Client: What surface does the binder cover on our target, the molybdopterin synthase catalytic subunit from Desulfatibacillum?
Target sequence: MGVTAFTTEEPFDLQGFMDRFREAEDDSTGTIVMHHGKVKRPGKVVRDFSRVLLEPVLPSPEKDMQQIGQNILKKYGLNQVFIVHRIGEVHARDDVLFVAVSAVTRDIAFSGCADIVDAIKEEKILRLVEVP
Starting binder: DYDDSLVVVVYDPYYNQYVVYIYEDDDDHWQHTWYMIVDADDDDSLEDLLAWLRDKFPKVIIVR

Modelled complex:
């Protein structure tokens, strides 16, 4: 039980992430919530961008995400937190963020997952740059 | 900006679980998709789950 958080330059292996998450599933888990963030077009700054760069703003994005996950796991009493953030060059429809949580009930599972997603976005651990 | 969300609820009798898919079109850089897997007998009837979803997603179109 606990928090897994890392970055990758590779396309997401979503089935592999889910397999790792379910392998550690606690018997008390009543709800799993997952969030997929994907790059979308038209862009917010560059409407018809050709690519997007995901660059760390802070020196240790994995440690920052680990801390966010631990704080929220503790806040809600979650069973598991799993966070993967893409870094480097991506294109429209590519995965950017995968967050999975498990918990005893749906209310704390959803609240925990949503808080993690919001915290990652609000702390600006990585920046997103749309390129023509 | 959350105008409408498509929410699909599917019952899986093999696992006795509800699988919920929530598709959002947010006004940020990301397309957001949520998945929930909810045990059917952990304090939830289908009616309770649907009420919970409608409270969280005020403009929800539910397809059963």
């Amino acid at each position: 039980m606990g928090v897994t958080a890392f970055t990758t330059e590779e396309p997401f292996d979503l089935q592999g992430f889910m397999d790792r998450f379910r392998e550690a599933e606690d018997d008390s888990t009543g709800t799993i919530v997952m969030h997929h963030g994907k790059v979308k077009r038209p862009g917010k700054v560059v409407r018809d961008f050709s690519r997007v760069l995901l660059e760390p703003v802070l020196p240790s994005p994995e440690k920052d995400m680990q801390q966010i996950g631990q704080n929220i796991l503790k806040k809600y009493g979650l069973n598991q937190v799993f966070i993967v953030h893409r870094i480097g060059e991506v294109h429209a429809r590519d995965d950017v963020l995968f967050v999975a949580v498990s918990a005893v009930t749906r209310d704390i599972a959803f609240s925990g997952c949503a808080d993690i997603v919001d915290a990652i976005k609000e702390e600006k651990i990585l920046r997103l740059v749309e390129v023509p | 900006d959350y105008d409408d969300s498509l929410v699909v609820v599917v019952y899986d009798p093999y696992y006795n679980q509800y699988v919920v898919y929530i598709y959002e079109d947010d006004d940020d850089h990301w397309q957001h998709t949520w998945y929930m897997i909810v045990d059917a007998d952990d304090d939830d009837s289908l009616e309770d789950l649907l009420a919970w979803l409608r409270d969280k997603f005020p403009k929800v179109i539910i397809v059963r």

Consultant: It covers an exposed strand, target Gly30 to Lys40, which pairs with the binder's third strand, and a neighbouring helical face from Arg106 to Lys121. All structures and binding effects here are computed, with none measured.

Client: The first trial changes binder glutamine 31 to glutamate and methionine 36 to tyrosine. The glutamine pairs backbones with target Lys38; the methionine rests on Val33. True or false: predicted binding changes very little.

Consultant: False; it deteriorates sharply, with no reliable pose. Tyrosine may crowd the site, but either mutation could be responsible.

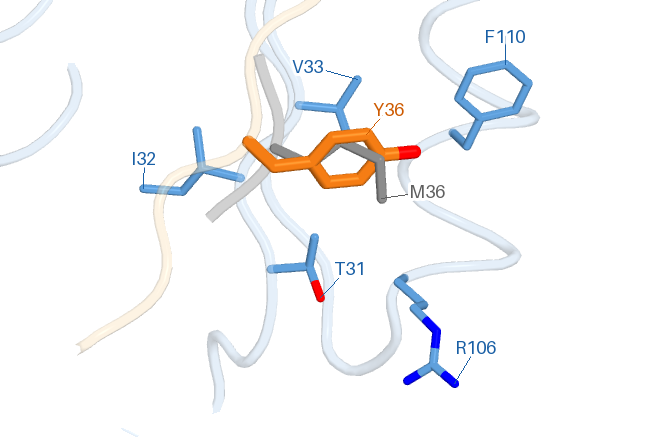
Methionine 36 to tyrosine near target Val33 and Phe110, with the old side chain gray, the new orange and the target blue. Each close-up shows one of several predicted models, with close polar atoms joined by dashes; a bond that most other predictions lack is treated as absent in the text.

Client: Next, tryptophan 30 to phenylalanine and tyrosine 35 to leucine. The tryptophan touches target His35, Val96, Leu97 and Lys121, the tyrosine Met34. Harmful or helpful?

Consultant: Helpful, by prediction, so this becomes the parent sequence. Phe30 settles against target Lys38, Val96 and Leu128, while Leu35 keeps Met34. Smaller hydrophobic groups may fit better, though the credit cannot be divided.

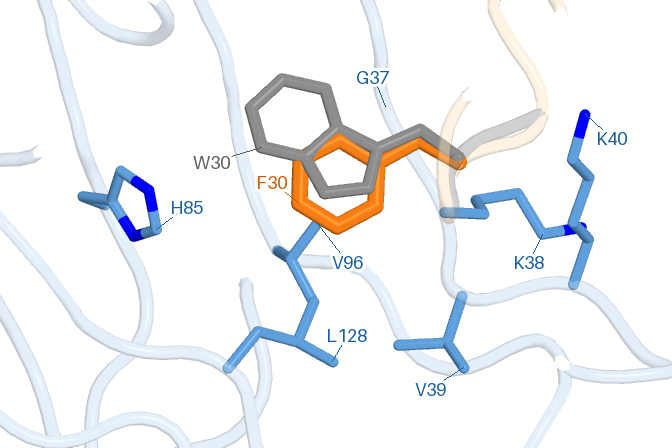
Tryptophan 30 to phenylalanine beside target Lys38, Val96 and Leu128.

Client: Take aspartate 39 to asparagine and leucine 49 to glutamate. The aspartate pairs with target Gly30; the leucine grazes Arg106. Does this variant bind more tightly?

Consultant: No; predicted binding is far weaker. No dependable pose emerges to show why.

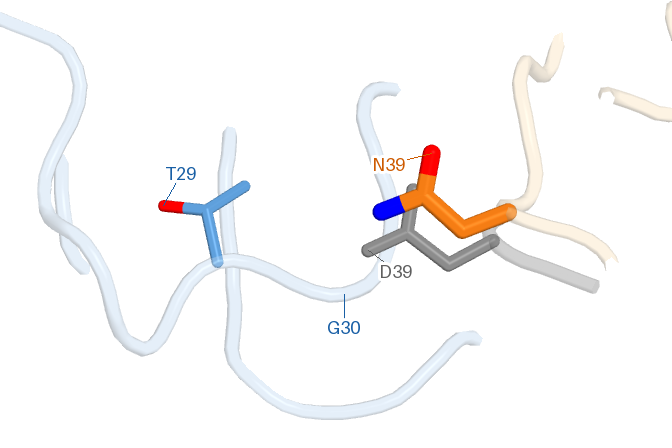
Aspartate 39 to asparagine near target Thr29 and Gly30.

Client: Now tyrosine 2 to tryptophan and aspartate 42 to lysine, loop residues without lasting target contacts. True or false: little changes.

Consultant: False; predicted binding improves, and both carry forward. Trp2 reaches target Phe110, which also gains binder Ile22 but loses Trp34. Lys42 hydrogen-bonds to the target backbone at Asp27 and Thr29. Either new anchor could help.

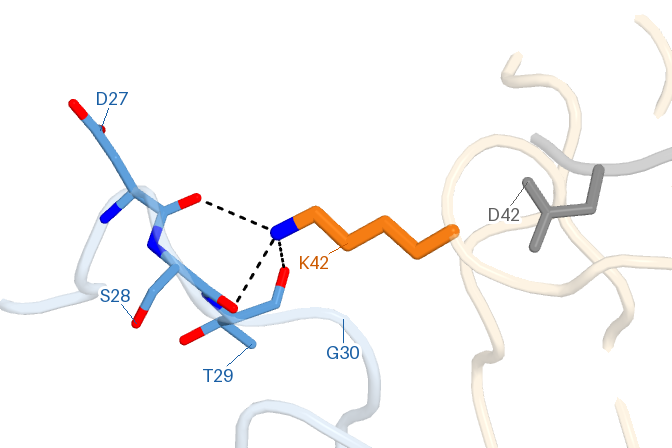
Aspartate 42 to lysine near target Asp27 and Thr29, with the old binder overlaid on the new pose.

Client: Are leucine 35 to aspartate and leucine 49 to asparagine harmful or helpful? The first leucine lies on target Met34; the second brushes Arg106.

Consultant: Harmful in the model. Asp35 keeps its contacts and adds a hydrogen bond to target His36; Asn49 remains marginal. Losing hydrophobic side chains may outweigh that bond.

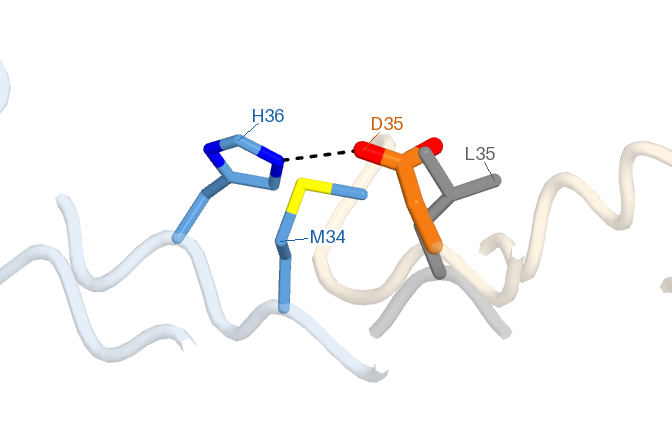
Leucine 35 to aspartate beside target Met34 and His36.

Client: Does binding tighten with isoleucine 37 to methionine and aspartate 39 to glutamate? They pair with target Ile32 and Gly30 respectively, and the isoleucine touches Met34.

Consultant: No, predicted binding is essentially unchanged, so the parent sequence stays. Both pairings survive and Met37 adds packing against target Ile32, while binder Lys42 loses Thr29 and Gly30. These may offset each other.

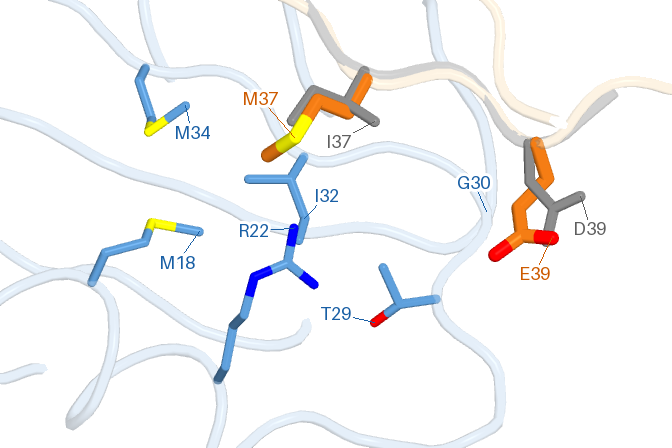
Isoleucine 37 to methionine and aspartate 39 to glutamate near target Gly30, Ile32 and Met34.

Client: Consider tryptophan 34 to valine and aspartate 39 to leucine. The tryptophan spans target His35, Cys113, Ala114 and Val117; the aspartate meets Gly30. True or false: binding hardly moves.

Consultant: False; predicted binding deteriorates. Leu39 keeps target Gly30, but Val34 retains only His35, probably being too short to reach the helix.

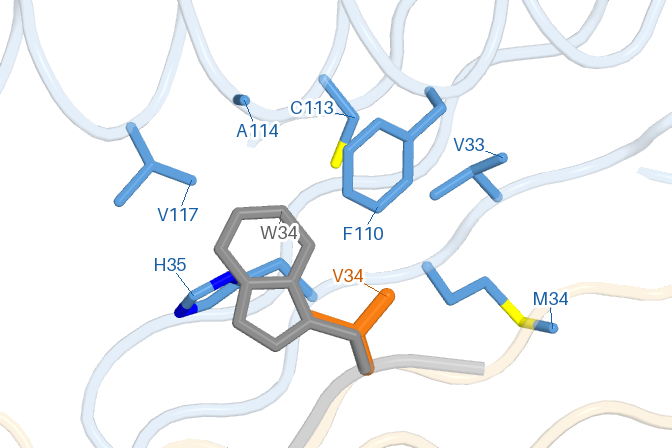
Tryptophan 34 to valine near target His35, Cys113, Ala114 and Val117.

Client: What about that same tryptophan 34 to isoleucine, with aspartate 43 to tyrosine? The aspartate salt-bridges target Arg106. Harmful or helpful?

Consultant: Predicted to be harmful. Ile34 also touches only target His35. Tyr43 contacts Arg106 but cannot form the salt bridge. Both losses plausibly matter.

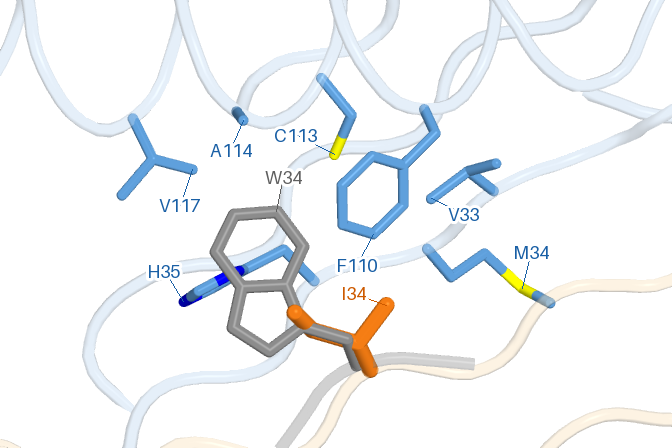
Tryptophan 34 to isoleucine near target His35, Cys113, Ala114 and Val117.

Client: Next are phenylalanine 30 to alanine, methionine 36 to arginine and lysine 42 to histidine. The old residues contact the target around Val96, Val33 and Asp27 respectively. Is binding tighter?

Consultant: No; it is computed to be much weaker, and the pose shifts. Ala30 loses its hydrophobic partners, Arg36 moves to target Met34, and His42 merely skims Arg106. Removing several anchors together probably lets the strand slip.

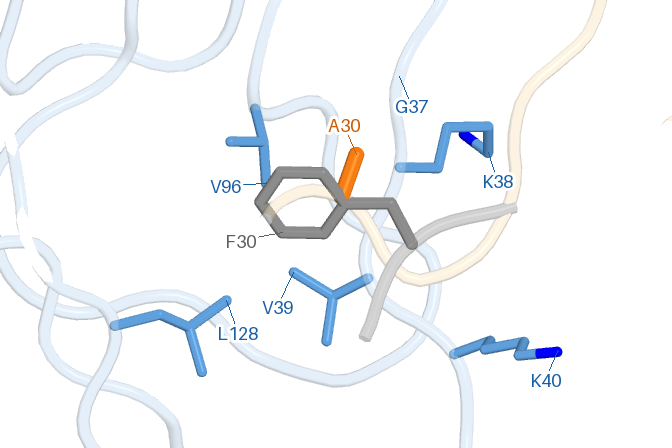
Phenylalanine 30 to alanine near target Lys38, Val96 and Leu128.

Client: Then aspartate 39 to valine, at target Gly30, and leucine 49 to arginine, at the fringe of Arg106. True or false: the effect is minimal.

Consultant: False; predicted binding falls steeply, leaving no trustworthy pose. Leu49 might support the binder's own fold, but losing the acid at 39 could also explain this.

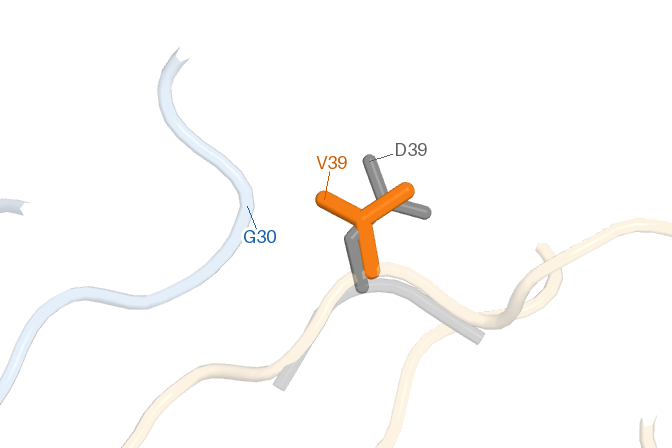
Aspartate 39 to valine near target Gly30.

Client: Are glutamine 31 to arginine and lysine 56 to methionine harmful or helpful? The glutamine pairs with target Lys38; the lysine scarcely reaches Asp107.

Consultant: Neither; the prediction is roughly neutral, and the parent sequence stands. Arg31 keeps the pairing and touches target Lys40, and Met56 meets Phe110. Added contacts need not mean added affinity.

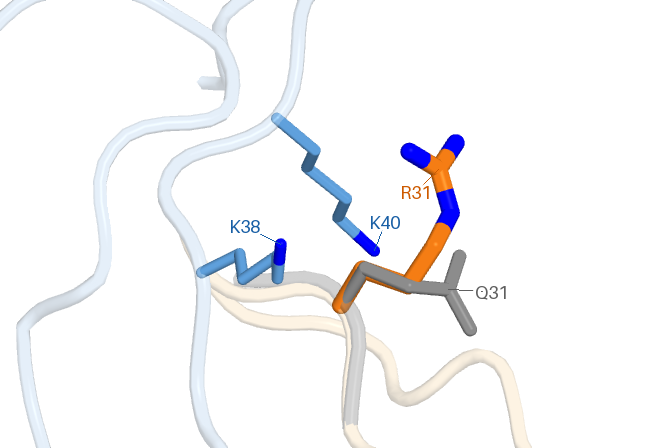
Glutamine 31 to arginine beside target Lys38 and Lys40.

Client: Does tryptophan 34 to asparagine, with phenylalanine 57 to leucine, bind more tightly? The tryptophan bridges the target's strand and helix; the phenylalanine leans on Phe110.

Consultant: No; modelled binding is far weaker. Asn34 only hydrogen-bonds to target His35, and Leu57 nearly loses Phe110. The helix probably needs that aromatic cover.

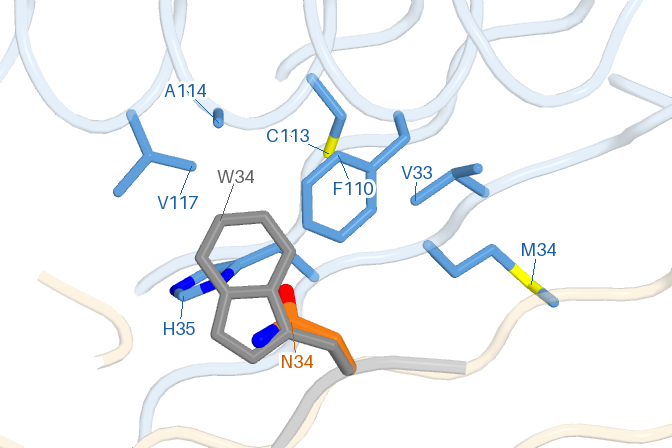
Tryptophan 34 to asparagine near target His35, Phe110 and Val117.

Client: Take histidine 29 to glycine and histidine 32 to asparagine. The first contacts target Lys40, Lys44, Leu128 and Glu130; the second hydrogen-bonds to His35. True or false: binding stays similar.

Consultant: False; predicted binding improves, giving a new parent sequence. Gly29 keeps only its backbone pairing with target Lys40, Asn32 touches His35 without the bond, and binder Phe30 gains Lys121. The contacts hardly explain it; glycine may ease the turn into the strand.

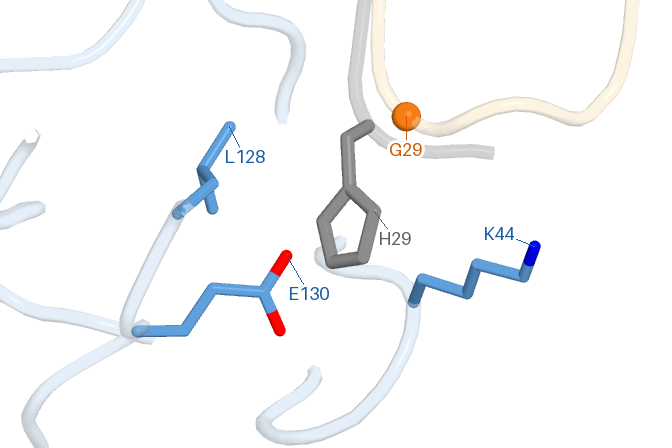
Histidine 29 to glycine near target Lys44, Leu128 and Glu130.

Client: Now aspartate 26 to serine, glutamine 31 to aspartate and aspartate 48 to glycine. The first two bond through backbone to target Lys40 and Lys38; the third grazes Arg106. Harmful or helpful?

Consultant: Helpful in the prediction, and all three are kept. Both bonds persist, Asp31 touches target Lys40, and Gly48 makes a backbone hydrogen bond to Arg106. An acid may suit those lysines, though no mutation is isolated.

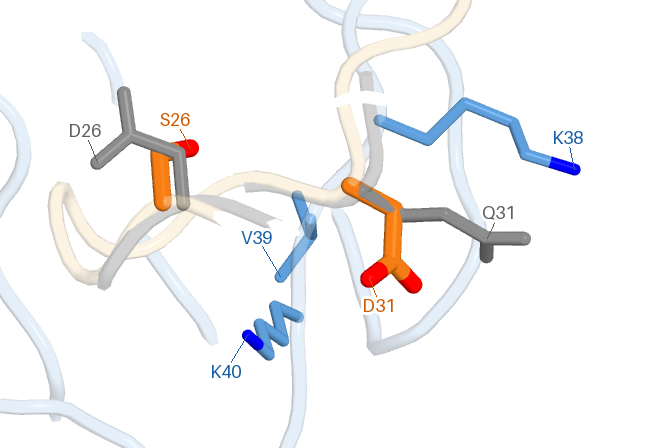
Glutamine 31 to aspartate and aspartate 26 to serine near target Lys38 and Lys40.

Client: Do valine 10 to arginine and glutamine 17 to glutamate tighten binding? Neither old residue steadily touches the target.

Consultant: No, computed binding is essentially unchanged, and neither is kept. Arg10 stays clear and Glu17 only brushes target Arg22, presumably too little to matter.

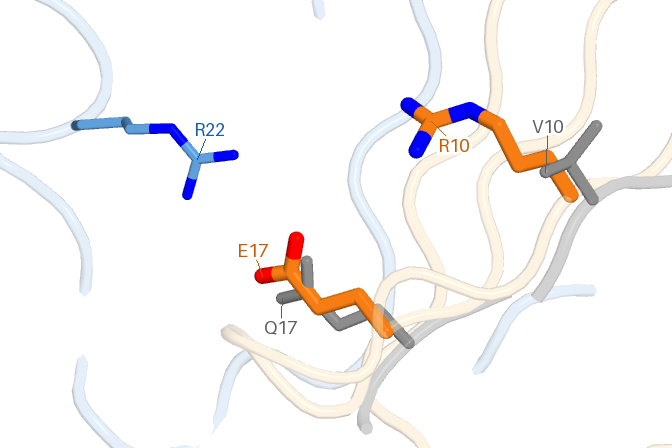
Glutamine 17 to glutamate and valine 10 to arginine, shown with target Arg22.

Client: Consider aspartate 27 to proline, leucine 35 to methionine and tryptophan 52 to leucine. The aspartate bonds to target Lys44, the leucine meets Met34, and the tryptophan covers Arg106, Asp107 and Phe110. True or false: little changes.

Consultant: False; predicted binding deteriorates. Met35 keeps its contacts, but Pro27 loses its bond, and Leu52 loses target Phe110 and the hydrogen bond to Asp107. Leucine lacks the broad ring and its donor nitrogen, a likely contributor.

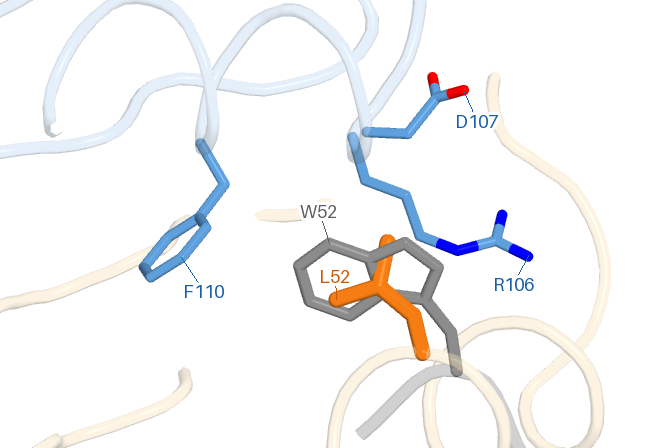
Tryptophan 52 to leucine near target Arg106, Asp107 and Phe110.

Client: Which design comes out best?

Consultant: The one combining trials 2, 4, 13 and 14, predicted to bind far better than the start: DWDDSLVVVVYDPYYNQYVVYIYEDSDDGFDNTWLMIVDADKDDSLEGLLAWLRDKFPKVIIVR

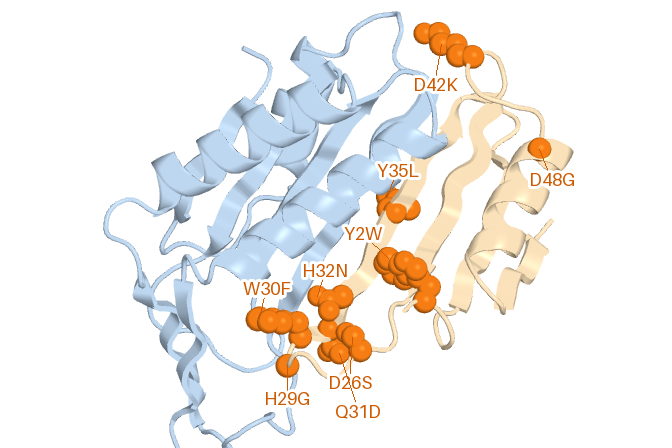
The final complex, with the target pale blue, the binder pale orange and changed side chains as orange spheres.

Client: What does this target want from a binder?

Consultant: The predictions favor backbone pairing along target Gly30 to Lys40, with hydrophobic side chains at binder 30, 35, 36 and 37. They favor Trp34 reaching target Cys113, Ala114 and Val117, and aromatics at binder 2, 52 and 57 around target Phe110. Binder Asp43 and Asp44 complement target Arg106, and Asp28 meets Lys121. The gains also include Lys42 and glycines at 29 and 48.

Since mutations always come in groups, the cautions are tentative: avoid shrinking binder 34, 52 or 57, alanine at 30, aspartate at 35, tyrosine or arginine at 36, removing the acid at 39 or 43, and polar replacements for Leu49.